# Side-chain recognition between a minibinder and a NusB/RsmB/TIM44 domain

The target was a NusB/RsmB/TIM44 domain-containing protein from Bacillota.

Target sequence: MNKNIIELDIILTSTYFKIVLDILKVHKNLSINKTLVFSYLIKKRQFMNSNIYNTQNKNDLVLKYISQLSGLYNDYCKNIKYIISAIHLLITSNKLSLHLGELIYIETGELTVKEKSFINNAIQESKNYSDRQFLKEVIRNV

Starting minibinder sequence: NKLTAEEAREAVKNGTITREQFMDFFGERLTIRHGVAKIMIDAYDPNDSPEEKKERVRKVMKGILEYIVKDYGLSPEQKKLLEEFIEKLINQ

Folding the sequences together gives this model.
């Protein structure tokens, strides 16, 4: 048994646990497929600033974020298992529920303040995409 | 009045984060990750002694702290504060 692999698994899963929880606290519901993509992008964005172009077109913002997968799709696929593990732990700990492919935040009575950020705006705008359309855009940027 | 991740990054970078804000923000994150680490270690090695489990949790938490230090650009003094907080979590 390689202890370094198990420890890395825990580190990455706990990283995504926090990221997914924060997404759903703000947005209340989001499909699994959108959650996978945005969780990965938030994690990768930890050392990248998005500061070059702001557009007011809603579709441009979502597509801009999805396009960051260009050249990163294999790494994204390797990370999916950690995000899924994090989602599983959130469901079994009663932080989220799952209904027909939608993750739903289980309210705790805590008031959540919507953060002003490009990523949160993109996540909110992604709700105007069907899951099918969202995945088509992901594939086009592979 | 909780900081968002973006506000915390800015406050650390600009040196405007107070000690109270710092410990509230990072302490919450470390507490959550500590809970996840305990659950996963219990599942991986259920027969380990409590001391063996504690040492594995410590190793994982040190790795998590390294990611946080790099992500937020924490100073050595800030890192030391969080190391002390991690030891309190582990030994509670």
């Amino acid at each position: 048994m390689n202890k370094n692999i198990i420890e890395l698994d825990i580190i990455l899963t706990s990283t995504y646990f926090k990221i997914v929880l924060d997404i759903l606290k703000v947005h209340k519901n989001l499909s699994i497929n959108k959650t996978l993509v945005f969780s990965y992008l938030i994690k990768k964005r930890q050392f990248m600033n998005s500061n070059i172009y702001n557009t007011q077109n809603k579709n441009d913002l979502v597509l801009k974020y999805i396009s960051q997968l260009s050249g990163l799709y294999n790494d994204y696929c390797k990370n999916i298992k950690y995000i899924i593990s994090a989602i599983h732990l959130l469901i079994t700990s009663n932080k989220l529920s799952l209904h027909l492919g939608e993750l739903i935040y289980i309210e705790t009575g805590e008031l959540t303040v919507k953060e002003k950020s490009f990523i949160n705006n993109a996540i909110q705008e992604s709700k105007n995409y069907s899951d099918r359309q969202f995945l088509k855009e992901v594939i086009r940027n592979v | 009045n909780k900081l968002t991740a973006e506000e915390a990054r800015e406050a650390v970078k600009n040196g405007t984060i107070t000690r109270e804000q710092f410990m509230d923000f990072f302490g919450e994150r470390l507490t959550i990750r500590h809970g996840v680490a305990k659950i996963m270690i219990d599942a991986y090695d259920p027969n380990d002694s409590p001391e063996e489990k504690k040492e594995r949790v410590r190793k994982v938490m040190k790795g998590i702290l390294e990611y946080i230090v790099k992500d937020y650009g924490l100073s050595p003094e800030q890192k030391k504060l969080l190391e002390e907080f991690i030891e309190k979590l582990i030994n509670q």

All structures and binding effects described here were inferred by computation, not observed in experiments.

## The binder's loops and the rim of the interface

The first mutant changed binder threonine 4 to histidine and aspartate 45 to tyrosine. It was predicted to bind far more tightly than the starting design. Both positions lay in loops. His4 rested against target Glu115, as the threonine had, while Tyr45 reached target Ile6 from a position where aspartate had found no lasting partner. Covering an aliphatic side chain with an aromatic ring was a plausible source of the gain, although the edits were not tested separately. Both were carried forward, and this mutant became the baseline.

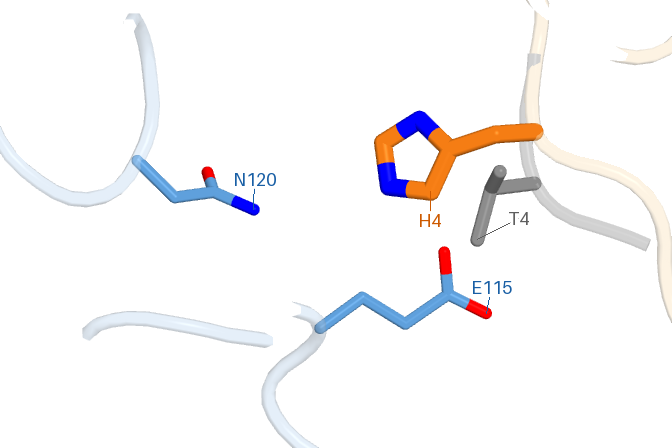
Binder threonine 4 to histidine beside target Glu115 and Asn120, with the old side chain in gray, the new one in orange and target residues in blue. Here and below, any dashes link polar atoms that lie close in one sampled model; the text counts only contacts that most of the models share.

The next mutant returned binder histidine 4 to threonine and changed tyrosine 44 to arginine. The computed outcome was a greatly destabilized complex. Position 4 again kept its contact with target Glu115. In helix 2, Tyr44 had lain against target Ile6 and Ile10 and hydrogen-bonded to target Asp9. Arginine formed a salt bridge with Asp9 but left both isoleucines, and binder Met40 lost its own contact with Asp9. An ion pair may have been poor compensation for the nonpolar surface the ring had covered.

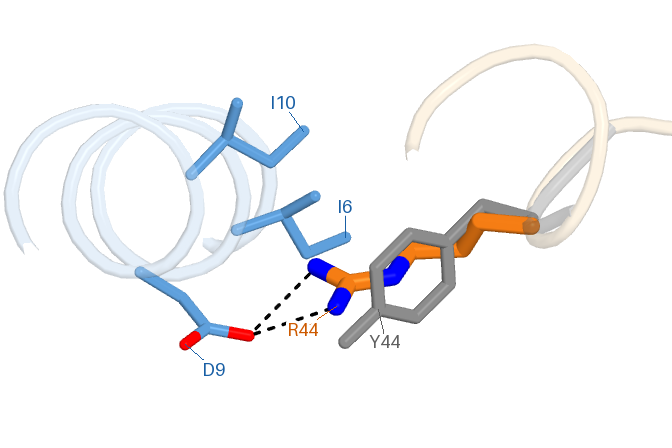
Binder tyrosine 44 to arginine, with target Ile6, Asp9 and Ile10.

Binder lysine 2 to phenylalanine was then combined with aspartate 71 to serine. Affinity was estimated to be lower than that of the baseline. Lys2, in the opening loop, had formed a salt bridge with target Glu110 while lying near the like charge of target Lys25; phenylalanine found no steady partner. Ser71, in helix 3, met target Gln46. The binder also shifted, and its Leu3 replaced His4 against target Glu115, so the loss was hard to assign to either edit.

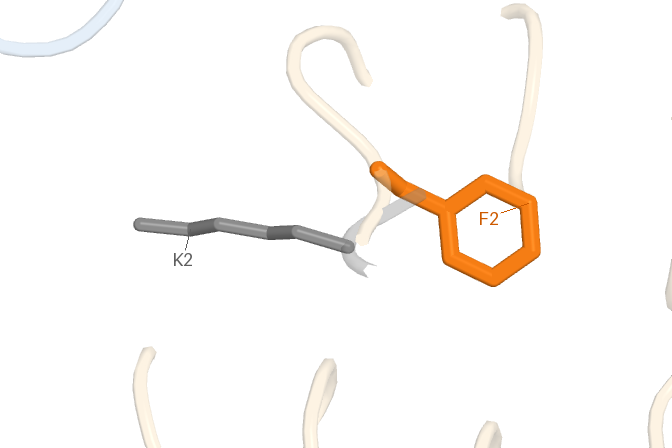
Binder lysine 2 to phenylalanine, with the old binder superimposed on the new pose and no target residue near enough to draw.

Carrying only aspartate 71 to leucine, the binder was expected to be much weaker than the baseline. The aspartate had made no persistent contact, and leucine merely grazed target Arg45, so direct contacts did not explain the large effect. Longer-range attraction between the carboxylate and that arginine was one possibility.

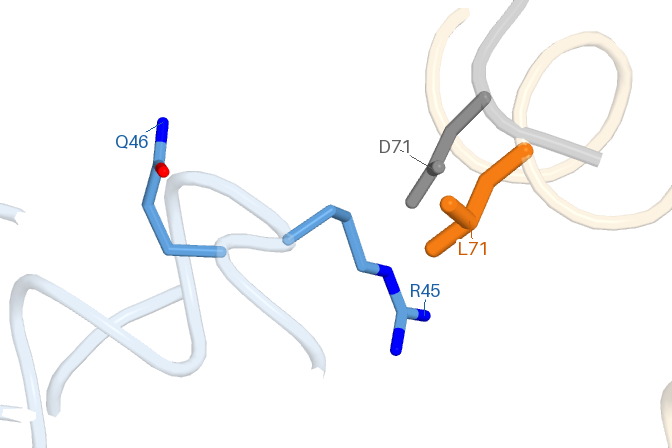
Binder aspartate 71 to leucine, with target Arg45 and Gln46.

## Helices 2 and 3 against the target's amino-terminal helix

Once binder glutamate 6 to leucine and valine 36 to leucine were introduced, the modelled interaction weakened sharply. The mutant could not be placed reliably on the target, leaving its contacts unknown. In the baseline, Glu6 of helix 1 had no regular partner, whereas Val36 of helix 2 fitted against target Ser14 and Phe17. The longer leucine may have crowded that site, though the edit at position 6 could also have contributed.

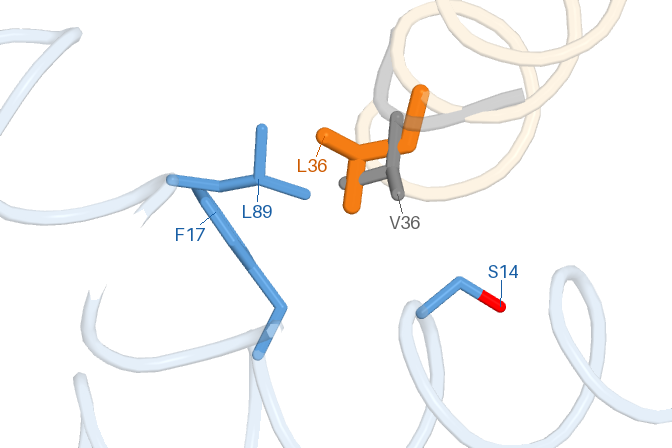
Binder valine 36 to leucine, with target Ser14, Phe17 and Leu89.

Another mutant paired binder alanine 37 to glycine with tyrosine 45 to alanine. It was predicted to bind far less tightly than the baseline, and again no dependable arrangement of the complex emerged. Ala37 had only brushed target Ile10, but glycine tends to loosen a helix, and this one fell within helix 2. Shortening Tyr45 also removed the ring that had covered target Ile6. Either change could have mattered.

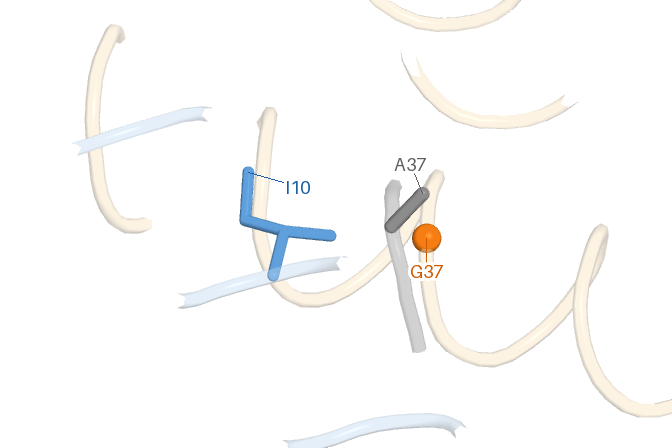
Binder alanine 37 to glycine, with target Ile10.

In binder helix 3, lysine 59 to glutamine was made together with valine 60 to asparagine. The pair was computed to destabilize the complex severely. Lys59 had been in marginal contact with target Glu7, and Val60 had nestled against target Glu7 and Ile10. The mutant's position was too uncertain to interpret. Asparagine is near valine in size but polar, so burying it beside an isoleucine was probably costly, and removing a positive charge near Glu7 may have added to the cost.

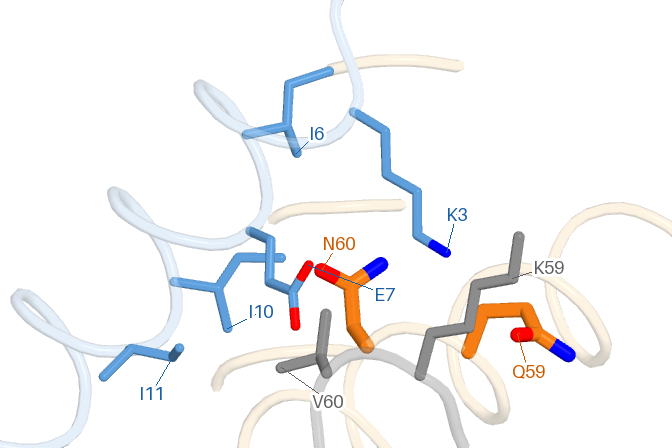
Binder valine 60 to asparagine and lysine 59 to glutamine, with target residues including Glu7, Ile10 and Ile11.

With binder isoleucine 32 to valine and tyrosine 45 to alanine, estimated affinity was lower than the baseline's. Ile32, in helix 2, had spanned target Phe17 and Lys18, whereas valine, one carbon smaller, reached only Phe17. Ala45 no longer engaged target Ile6. Each edit withdrew nonpolar surface from the interface, which could account for the decline.

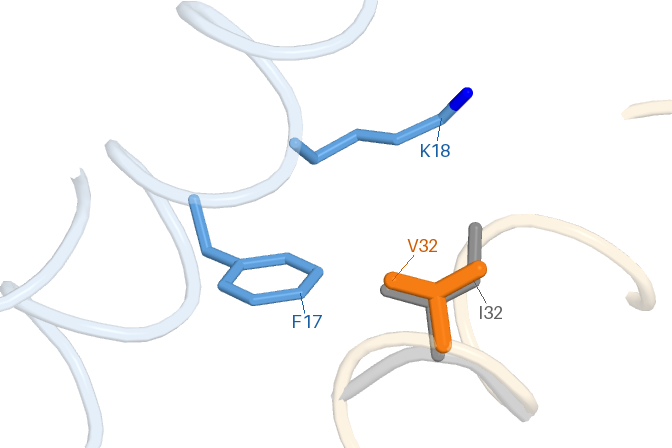
Binder isoleucine 32 to valine, with target Phe17 and Lys18.

Carrying glutamate 28 to asparagine and tyrosine 45 to leucine, the binder was expected to be weaker than the baseline. Glu28, in helix 2, had formed a salt bridge with target Lys18, which the shorter, neutral asparagine scarcely reached. Leu45 retained target Ile6 and added target Lys3. That lysine gained a salt bridge with binder Asp48 but also came against the like-charged binder Arg56, while binder Lys2 lost its bridge to target Glu110. With so many charges rearranged, the result did not show whether leucine could stand in for tyrosine.

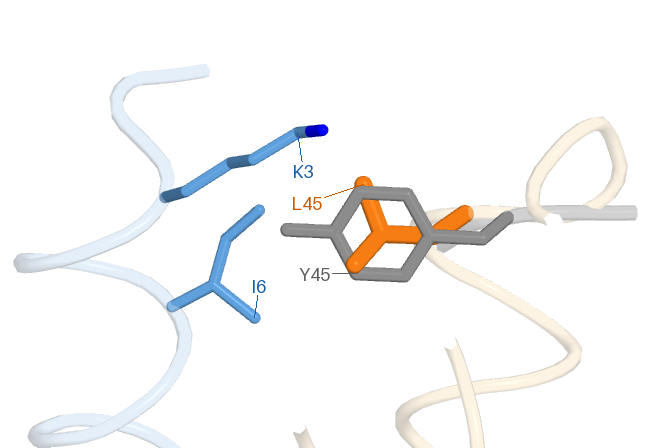
Binder tyrosine 45 to leucine, with target Lys3 and Ile6.

When binder tyrosine 44 to arginine was introduced with valine 60 to alanine, the modelled interaction weakened greatly. This time Arg44 touched target Ile6 but made no salt bridge, and the tyrosine's contacts with target Ile10 and Asp9 were gone. Ala60 still met target Ile10 but fell short of Glu7. Both mutants containing Arg44 had thus fared very poorly, suggesting a preference for tyrosine, although neither isolated the edit.

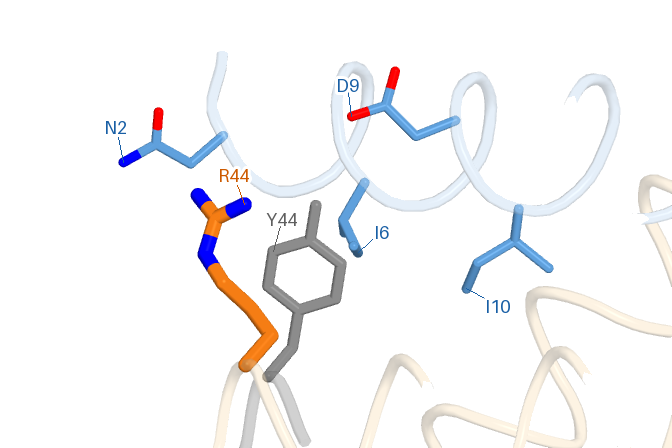
Binder tyrosine 44 to arginine, with target Asn2, Ile6, Asp9 and Ile10.

Taken alone, binder aspartate 71 to histidine gave a mutant predicted to bind far less tightly than the baseline. Neither side chain held a steady contact with the target. The distant salt bridge between binder Lys2 and target Glu110 disappeared, but that hardly explained the size of the loss. Serine, leucine and histidine had all removed a negative charge here, which remained a possible common cause.

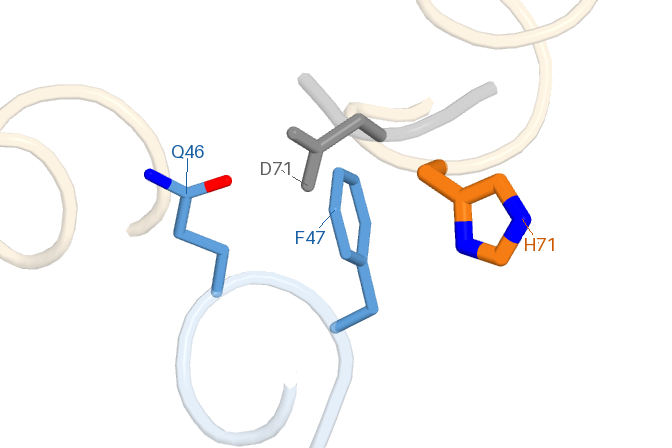
Binder aspartate 71 to histidine, with target Gln46 and Phe47.

Binder valine 60 to asparagine was next paired with glycine 63 to phenylalanine, also in helix 3. The computed result was a much less stable complex. Asn60 stayed against target Ile10 but lost Glu7. Gly63 had lain just within reach of target Ile11, whereas the phenylalanine leaned on target Glu7. Binder Arg33 gained a hydrogen bond to target Ser14. The edits seemed chemically mismatched to their sites, placing an amide against hydrocarbon and a bulky nonpolar ring against an acidic residue.

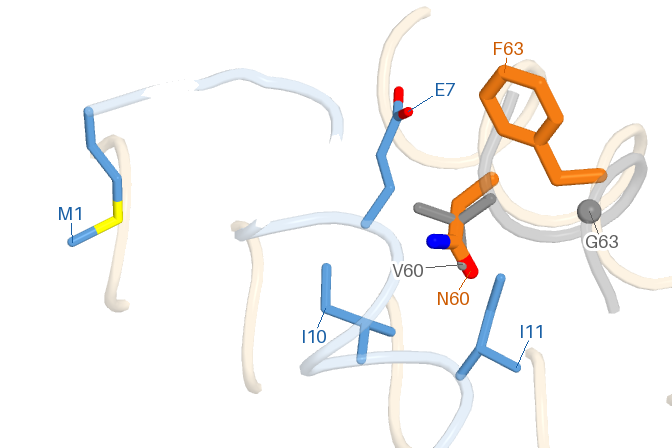
Binder valine 60 to asparagine and glycine 63 to phenylalanine, with target Met1, Glu7, Ile10 and Ile11.

## Helix 1 and the surfaces around target Phe47 and Lys18

For arginine 9 to tyrosine, a single edit in binder helix 1, affinity was estimated to be higher than the baseline's. Arginine had lacked a stable partner, while tyrosine settled against target Phe47. Elsewhere, binder Lys2 lost its salt bridge to target Glu110, and binder Val60 lost touch with target Glu7. The benefit could have come from the aromatic contact or simply from removing a positive charge in the neighborhood of target Arg45. The mutant became the baseline.

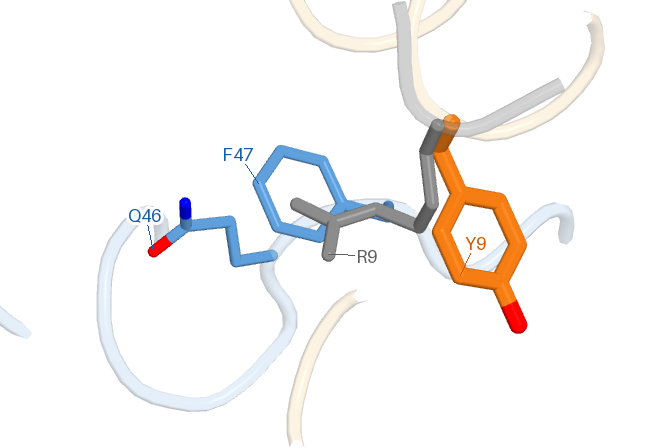
Binder arginine 9 to tyrosine, with target Gln46 and Phe47.

Carrying arginine 29 to asparagine and tyrosine 67 to glutamate, the binder was expected to be stronger than this new baseline. Arg29, in helix 2, had formed a salt bridge with target Asp22 but pressed its positive charge close to target Lys18. Asparagine gave up the bridge and kept the Lys18 contact without the repulsion. In helix 3, the tyrosine's contact with target Ile11 gave way to a hydrogen bond from Glu67 to target Thr15.

Elsewhere, binder Glu6 met target Phe47, binder Glu28 formed a salt bridge with target Lys25, and binder Arg33 hydrogen-bonded to target Ser14. Better polar matching was a likely explanation, though neither edit could be credited alone. Both were carried into the baseline.

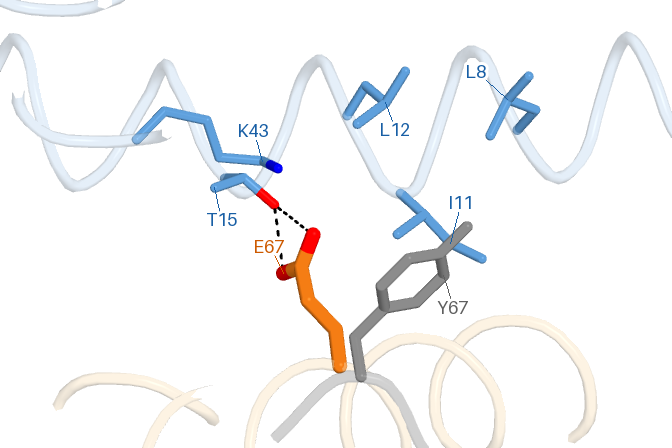
Binder tyrosine 67 to glutamate, with target residues including Ile11, Thr15 and Lys43.

Once binder tyrosine 9 to glutamate was introduced, the modelled interaction persisted at about the same strength. In the current baseline, Tyr9 no longer held steadily to target Phe47. Glutamate only skimmed target Arg45 and Gln46, and binder Glu6 lost its contact with Phe47. The ring therefore appeared dispensable, and the earlier gain may have owed more to the removal of arginine. The baseline retained Tyr9.

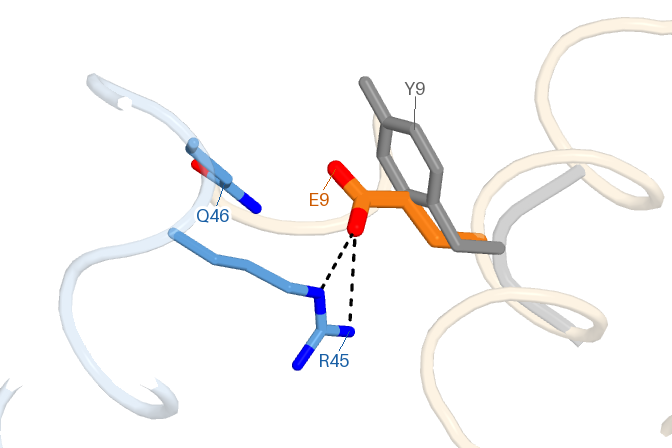
Binder tyrosine 9 to glutamate, with target Arg45 and Gln46.

A mutant with binder alanine 5 to glutamine and asparagine 29 to glycine was predicted to bind about as tightly as the baseline. Position 5, in helix 1, exchanged a glancing contact with target Glu115 for equally faint ones with target Ile42 and Arg45. Gly29 kept little contact with target Lys18. Binder Glu6 gained a hydrogen bond to the backbone of target Ile119, while binder Arg33 lost its bond to target Ser14. These small changes may have cancelled, and neither edit was kept.

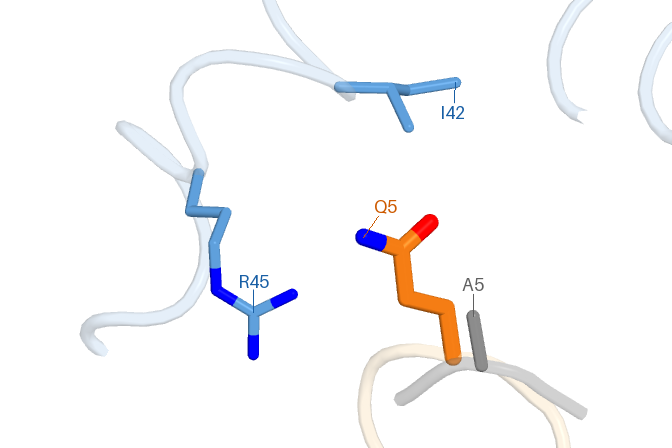
Binder alanine 5 to glutamine, with target Ile42 and Arg45.

## The patch around target Asp9 and Ile10

Binder methionine 40 to tyrosine and tyrosine 44 to leucine, both in helix 2, were together computed to destabilize the complex. The flexible Met40 had touched target Asp9, Ile10, Thr13 and Leu89; the more rigid tyrosine kept only Ile10 and Thr13. Leu44 made faint contact with target Ile6 and Ile10, losing target Met1 and the hydrogen bond to Asp9. Binder Val36 gained target Leu89, but binder Ile41 and Tyr45 came away from target Ile10 and Ile6, respectively. The patch apparently depended on shape as well as hydrophobicity, and the baseline stood.

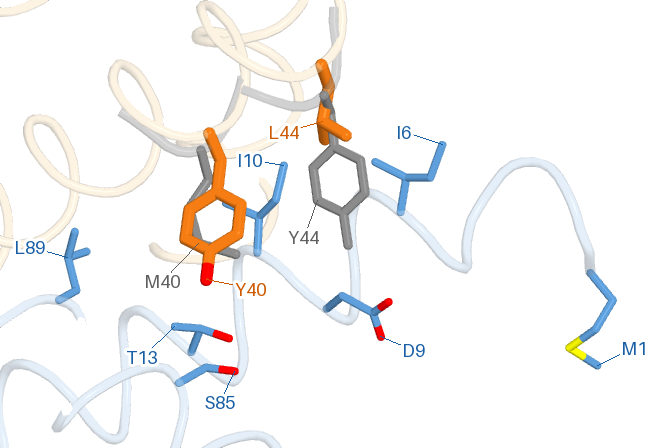
Binder methionine 40 to tyrosine and tyrosine 44 to leucine, with target residues including Ile6, Asp9, Ile10, Thr13 and Leu89.

## The interface as a whole

The highest-ranked design carried threonine 4 to histidine, arginine 9 to tyrosine, arginine 29 to asparagine, aspartate 45 to tyrosine and tyrosine 67 to glutamate. Its interface was modelled with confidence, and it was predicted to bind far better than the starting design.

Its sequence: NKLHAEEAYEAVKNGTITREQFMDFFGENLTIRHGVAKIMIDAYYPNDSPEEKKERVRKVMKGILEEIVKDYGLSPEQKKLLEEFIEKLINQ

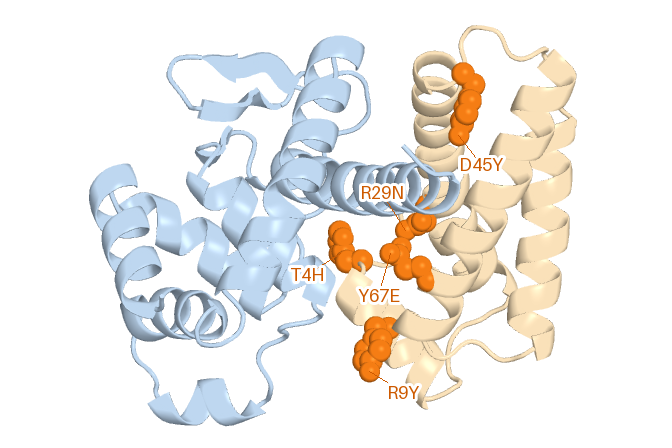
The whole final complex, with the target in pale blue, the binder in pale orange and side chains that differ from the start as orange spheres.

The predictions favored a binder whose helices 2 and 3 closely covered the target's helical stretch from Ile6 to Lys18. On the binder, this meant aliphatic side chains of fitting size at Ile32, Val36 and Val60, a flexible Met40, a ring with a hydrogen-bonding hydroxyl at Tyr44, and a large side chain such as Tyr45 over target Ile6. Most of these preferences were inferred from paired edits. Binder Ile41 and Ile64 completed the nonpolar face, and Arg33 hydrogen-bonded to target Ser14, Thr15 and the Ile11 backbone, but these binder positions were never varied.

Around that face, the favored binder set Glu28 by target Lys25, Lys59 by target Glu7 and Glu67 by target Thr15, with a neutral residue at position 29 beside target Lys18. It also kept Asp71, for reasons the contacts left unclear. Binder position 5 appeared tolerant, and position 9 accepted tyrosine or glutamate. The predictions argued against arginine at binder positions 9, 29 and 44, against polar or shortened side chains in the nonpolar face, and against mutants that added bulk at positions 36, 40 or 63.